# Reshaping a nanobody against 6-phosphogluconolactonase

The starting design is a 117-residue nanobody modeled against bacterial 6-phosphogluconolactonase, an enzyme of the pentose phosphate pathway. All structures and binding effects here are computed, and none has been tested in the lab.

Target: MNHARIVPHGSQEQLAQETSRRVITVLEQAQDERGEATLVLTGGSMGNKVIQAIANDPDSALVDWSRVNVWWSDERFVPGADSERNGVQAADAAQGQLDLEWDRIHPIAASDEMSTAEEAAADYREELATAAEQEGSDSGLPYFDLMLLSLGPDTHVASLFPGREEVTVTSTPVMAVHDSPKPPPTRVTMTLPAINSAERVWLLVAGSAKAEALAAIRDPEATPQSAPGSAAPGSAVRGTEETLLLVTEDALPGLPQDPEG

Starting nanobody: QVQLQESGGGLVQPGGSLRLSCAASGSKIHRYAVGWYRQAPGKQREPVAISLTLLPPVYAEPVKGRFTISRDNAQNKVYLQMNSLKPEDTAVYYCWLKKRGEPPESWGQGTQVTVSS

Residues are numbered sequentially along each chain, rather than by an antibody scheme.

All three binding loops reach the target. In CDR1, the binder's H30 rests on target E113, and its R31 forms a salt bridge with target D123. In CDR2, its L54 nestles among target W72, G87, A91 and P107. The binder's A33, L52 and L55 gather around target W102, joined from CDR3 by R100, which also hydrogen bonds to the target backbone at W102 and I105. Framework residues N73 and A74 meet target E113 and D112, respectively.

Each trial mutates the current lead, the best design so far.

## Trial 1: Positions 99 and 101

Changing K to E at position 99 and G to L at position 101 puts the design ahead in the prediction. The binder's G101 only grazes target Q134. Leucine lies against target H106, E127, T130 and A131, and its backbone hydrogen bonds to Q134. Elsewhere, binder T53 settles against target P107, and binder K98 against target W102.

Position 99 skims target W102 before and after. Leucine covering the face of a helix is therefore the likelier source of the gain, though neither mutation is tested alone. Both carry forward.

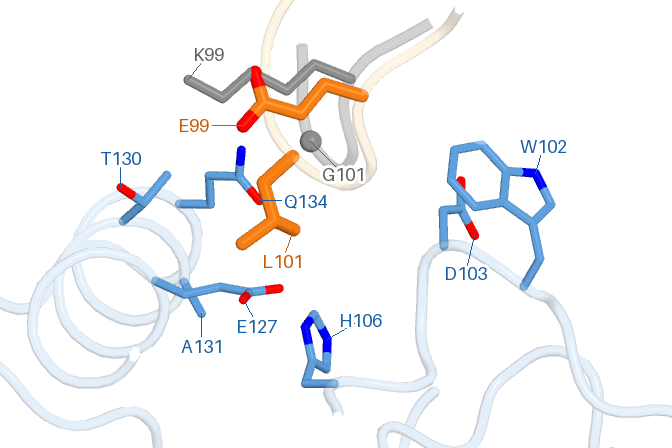
G to L at position 101 and K to E at position 99 near target W102, H106, E127, T130, A131 and Q134, with old side chains gray, new ones orange and target residues blue. Here and below, any dashes link polar atoms that lie close in one sampled model; the discussion ignores those that don't recur across predictions.

## Trial 2: Positions 53 and 102

T to G at position 53, with E to Q at position 102, is expected to reduce affinity. Glycine gives up threonine's contact with target P107, while position 102 still just brushes target T130. Binder L54, K98 and L101 also lose their packing against target A91, W102 and E127, respectively. A more flexible CDR2 may loosen the fit. The current lead stays.

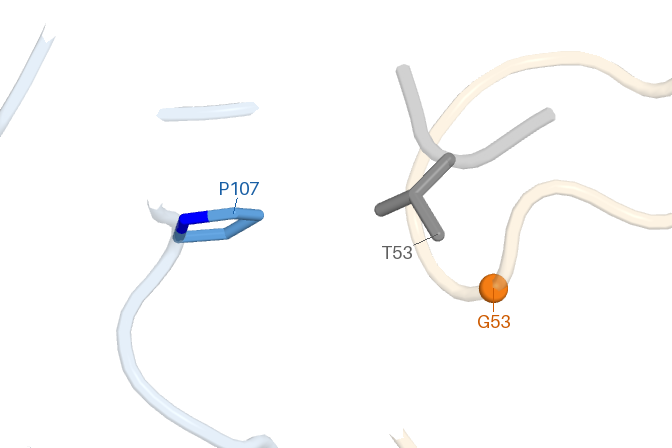
T to G at position 53, beside target P107.

## Trial 3: Positions 98 and 100

With K to V at position 98 and R to N at position 100, the design comes out far behind in the prediction. In the current lead, binder K98 leans on target W102. Binder R100 stretches along target W102, D103 and H106, hydrogen bonds to the I105 backbone and forms a salt bridge with E127.

The variant cannot be placed reliably. Asparagine lacks arginine's reach and charge, a plausible cause, though valine may contribute.

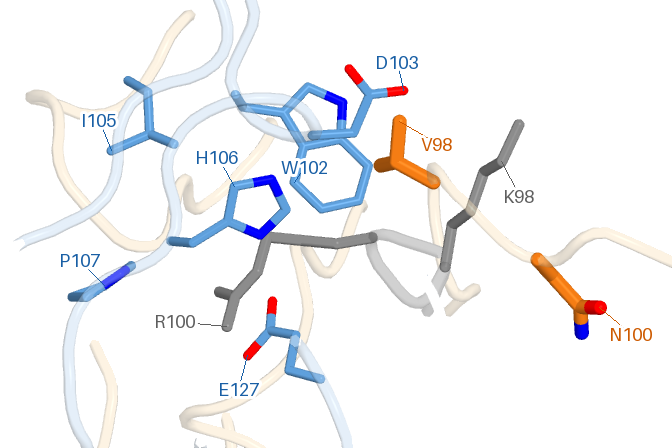
R to N at position 100 and K to V at position 98, laid onto the earlier pose near target W102, D103, I105, H106 and E127.

## Trial 4: Positions 28 and 33

K to I at position 28 and A to L at position 33 are expected to reduce affinity sharply. Binder K28 has only glancing contact with target E113, whereas binder A33 sits directly against target W102. No dependable binding pose emerges. Leucine may be too bulky for a space that suits alanine's methyl group.

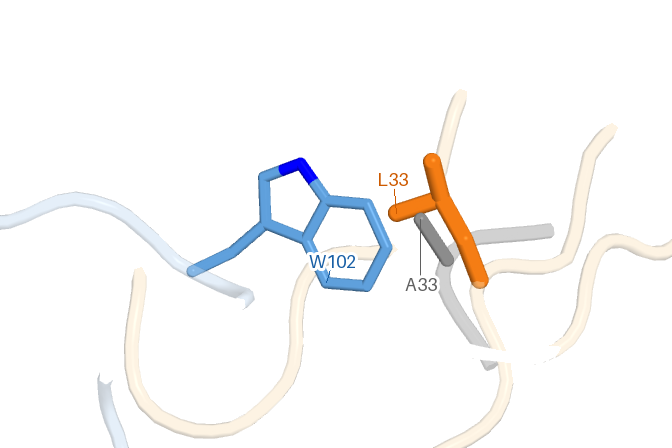
A to L at position 33, beside target W102.

## Trial 5: Positions 54 and 98

Pairing L to G at position 54 with K to R at position 98 leaves the design far behind in the prediction. Binder L54 fills the largely nonpolar patch of target W72, G87, A91 and P107, and binder K98 touches target W102. The variant's placement is uncertain. Glycine would presumably leave that patch unfilled, though the larger arginine could also disturb the fit.

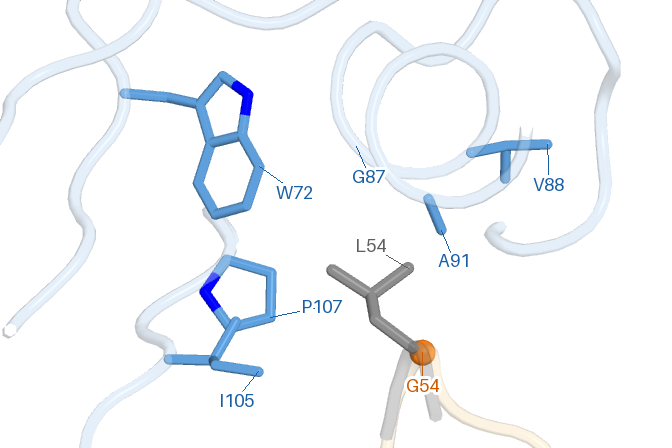
L to G at position 54, laid onto the earlier pose among target W72, G87, A91 and P107.

## Trial 6: Positions 31 and 102

This trial changes R to N at position 31 and E to D at position 102, which is expected to reduce affinity greatly. Binder R31 forms salt bridges with target D123 and E126, hydrogen bonds to the D123 backbone and lies against E127. Asparagine only skims the surface, and the binder's D102 has no lasting contact.

Binder T53 and K98 lose their packing too, and new contacts elsewhere do not compensate. Removing a positive charge from beside an acidic helix is the likely cost.

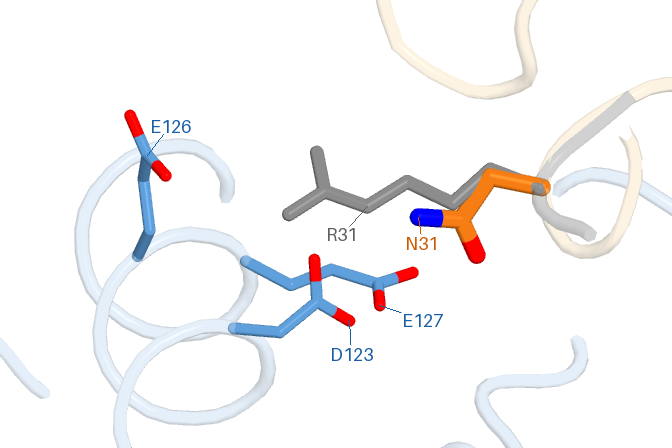
R to N at position 31, facing target D123, E126 and E127.

## Trial 7: Positions 102 and 103

E to Q at position 102 and P to T at position 103 are expected to enhance affinity. The contacts do not explain why. Position 102 still brushes target T130, position 103 has no consistent contact either way, and binder L101 loses its packing against target E127.

The same glutamine appears in trial 2, which falls behind, so its companion mutation seems to matter. Replacing proline might let CDR3 relax, but that is conjecture. Both mutations join the current lead.

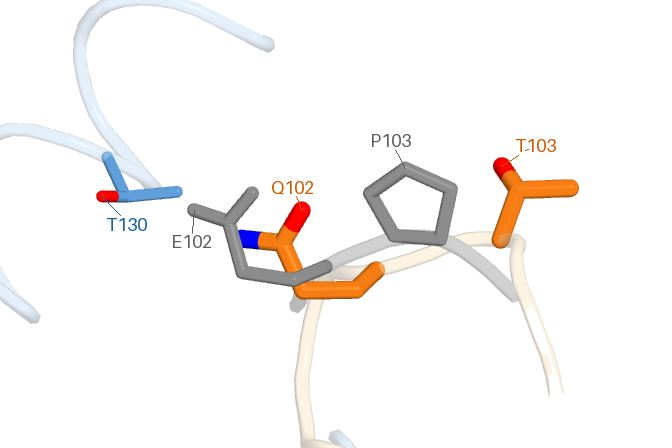
E to Q at position 102 and P to T at position 103, near target T130.

## Trial 8: Positions 100 and 101

The design falls far behind in the prediction with R to E at position 100 and L to E at position 101. The binder's R100 pairs with target E127, and its L101 covers target H106, T130 and A131. The variant finds no convincing pose. Its glutamates would bring negative charge close to target D103 and E127, probably turning attraction into repulsion.

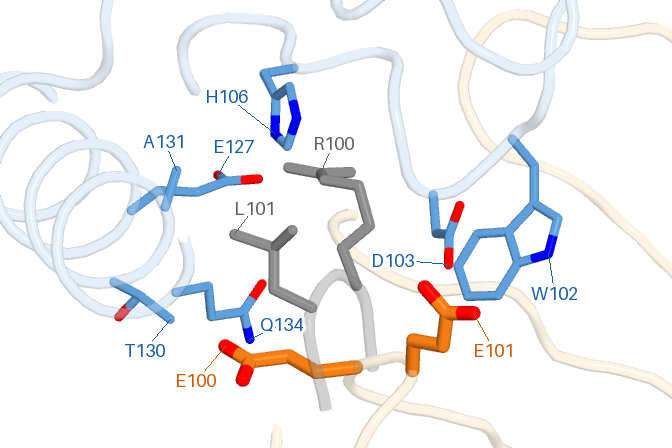
R to E at position 100 and L to E at position 101, laid onto the earlier pose near target D103, H106, E127, T130 and A131.

## Trial 9: Positions 33 and 52

A to V at position 33 and L to Y at position 52 come out far behind in the prediction. Both original binder residues press against target W102, both replacements are larger, and the variant has no trustworthy placement. As in trial 4, crowding around the tryptophan is a reasonable guess, although neither trial isolates position 33.

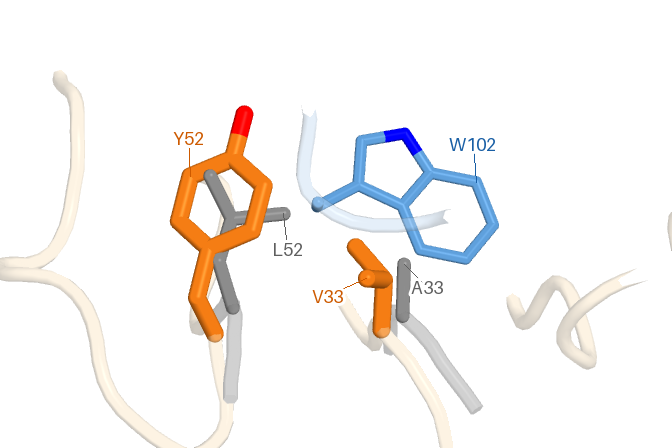
A to V at position 33 and L to Y at position 52, around target W102.

## Trial 10: Positions 100 and 101

Swapping neighbors, R to L at position 100 and L to R at position 101, is expected to reduce affinity substantially. Leucine at 100 loses arginine's whole network and merely grazes target D103. Arginine at 101 makes no stable contact where leucine covered the target helix. The loop's net charge is unchanged, which suggests that the exact placement of these side chains matters.

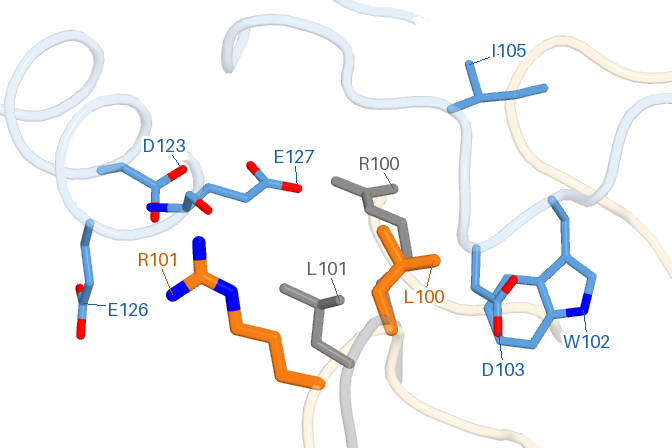
R to L at position 100 and L to R at position 101 near target W102, D103 and E127, with the old binder laid onto the new pose.

## Trial 11: Positions 31 and 98

Combining R to N at position 31 with K to V at position 98 puts the design far behind in the prediction. In the current lead, binder R31 forms salt bridges with target D123, E126 and E127. Asparagine only brushes target W102 and P107, and the framework lets go of target D112 and E113. Valine keeps position 98's contact with target W102, so the lost arginine looks the likelier cause.

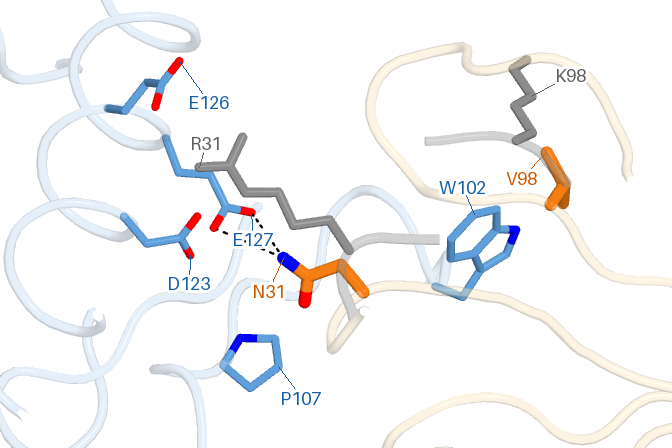
R to N at position 31 and K to V at position 98, with target W102, P107, D123, E126 and E127.

## Trial 12: Positions 53 and 100

T to D at position 53 and R to V at position 100 are expected to reduce affinity steeply. Binder T53 now has only marginal contact with target P107, while binder R100 is engaged from target W102 across to E127. The variant's pose is unresolved. Valine's side chain cannot supply arginine's hydrogen bond or salt bridge, and aspartate may be unwelcome near an acidic surface.

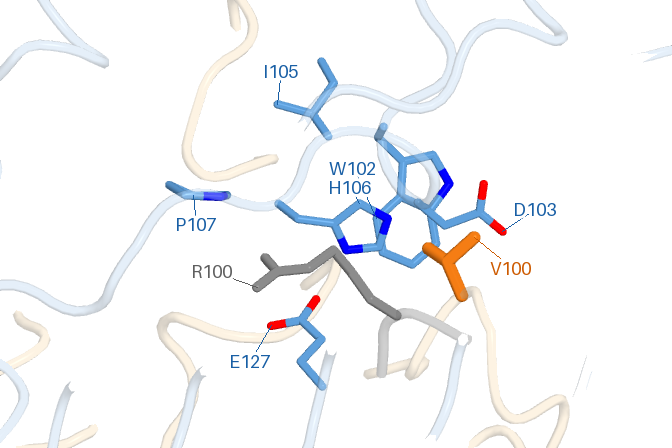
R to V at position 100, laid onto the earlier pose near target W102, D103, I105, H106 and E127.

## Trial 13: Positions 54 and 99

With L to I at position 54 and E to L at position 99, the variant lands far behind in the prediction. Isoleucine keeps target W72 and G87 and picks up I105, but loses A91 and P107. Leucine at 99 only skirts target W102 and D103.

Isoleucine branches closer to the backbone and may fit the patch less well. Still, these modest contact changes do not fully explain so large a drop, and losing the binder's E99 could matter.

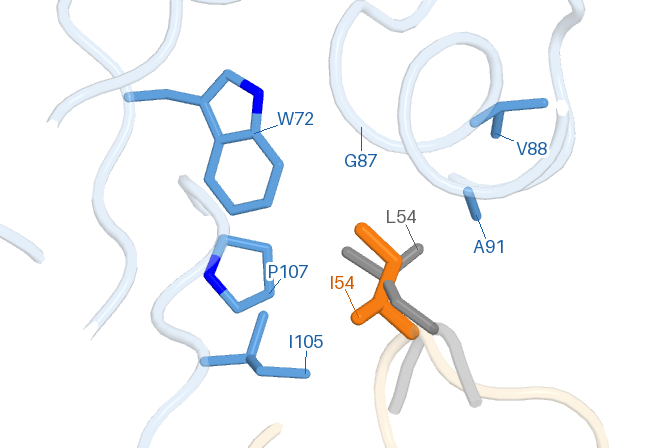
L to I at position 54, among target W72, G87, A91, I105 and P107.

## Trial 14: Positions 31 and 102

Mutating R to Q at position 31 and Q to A at position 102 is expected to reduce affinity by a wide margin. Glutamine at 31 hydrogen bonds to target D123 but cannot form arginine's salt bridges. Alanine loses the faint contact with target T130, and the binder shifts. Together with the asparagine variants, this suggests that polarity without charge is insufficient at position 31.

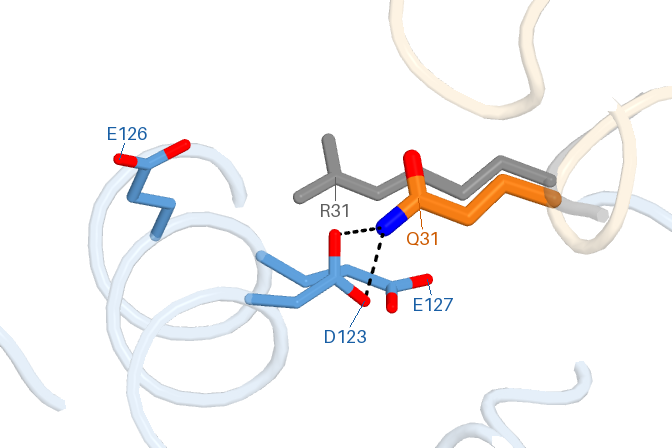
R to Q at position 31, facing target D123, E126 and E127.

## Trial 15: Positions 30 and 101

H to N at position 30 and L to S at position 101 come out behind in the prediction. Asparagine stays against target E113 but trades histidine's packing and hydrogen bond with D123 for a hydrogen bond to D112. Serine hydrogen bonds to target D103, abandoning H106, T130, A131 and Q134.

Binder R31 gains a salt bridge with target E113 as binder N73 loses hold of it. The new polar contacts apparently do not repay the lost packing.

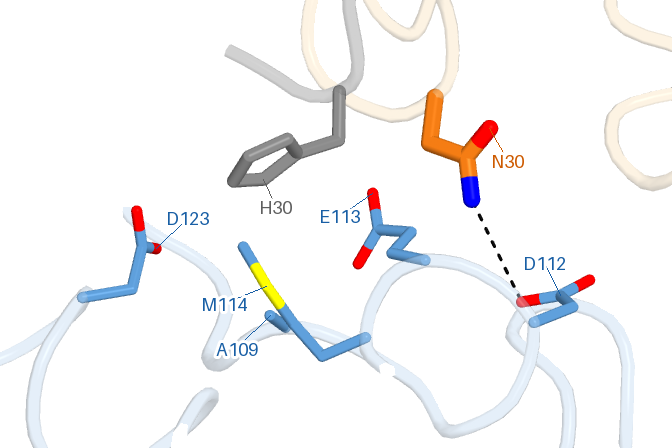
H to N at position 30, near target D112, E113 and D123.

## Trial 16: Positions 28 and 100

K to N at position 28 and R to Q at position 100 are expected to reduce affinity heavily. Asparagine loses lysine's hydrogen bond to the backbone of target E113. The binder adopts a different pose, with glutamine against target Q95 in place of arginine's partners. This suggests that the binder's R100 helps set its orientation.

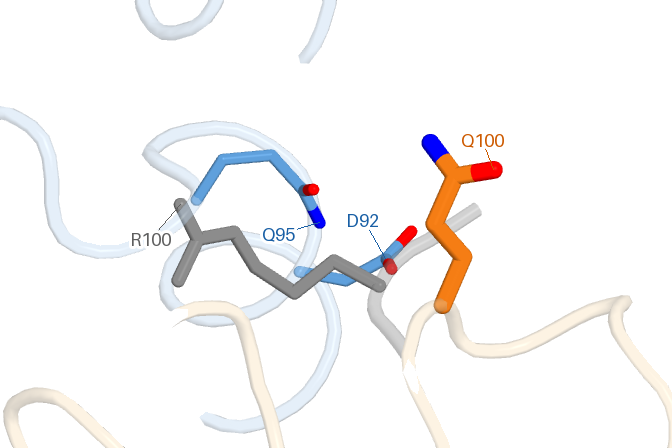
R to Q at position 100 near target D92 and Q95, with the old binder laid onto the new pose.

## The final design

The best design overall comes from trial 7. It carries K to E at position 99, G to L at position 101, E to Q at position 102 and P to T at position 103, all in CDR3. It comes out far ahead of the start in the prediction, with moderate confidence in the modeled interface.

Final nanobody: QVQLQESGGGLVQPGGSLRLSCAASGSKIHRYAVGWYRQAPGKQREPVAISLTLLPPVYAEPVKGRFTISRDNAQNKVYLQMNSLKPEDTAVYYCWLKERLQTPESWGQGTQVTVSS

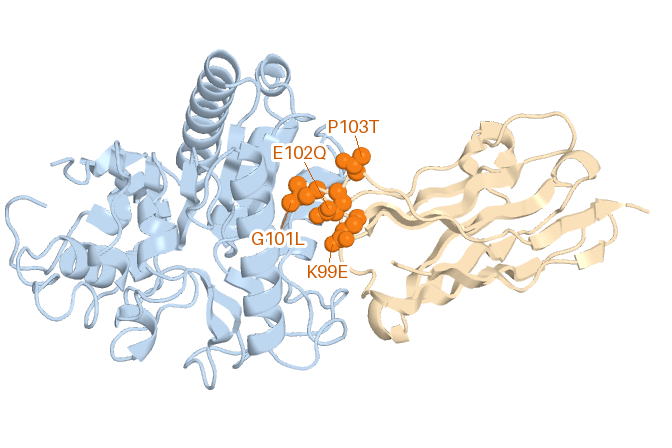
The final complex, with the target pale blue, the binder pale orange and side chains that differ from the start as orange spheres.

## What this target wants

The predictions favor long, positively charged side chains facing the target's acidic helix. Binder R31 pairs with target D123, E126 and E127, while binder R100 links target E127 to the region from W102 to H106. At the edge, the binder's K28, H30, N73 and A74 hold the target loop containing D112 and E113.

They also favor closely fitted nonpolar contacts: leucine at binder position 54 for the patch around target W72, and leucine at binder position 101 against target H106, T130 and A131. Target W102 is best served by the small A33 alongside the binder's L52, L55 and K98. The binder's E99, Q102 and T103 belong to the favored design but have no clear contact role.

Because the mutations come in pairs, these individual preferences are inferences. The predictions argue against removing either arginine, putting acidic residues at binder positions 100 and 101, adding bulk at 33 or 52, or shrinking or reshaping the leucines at 54 and 101.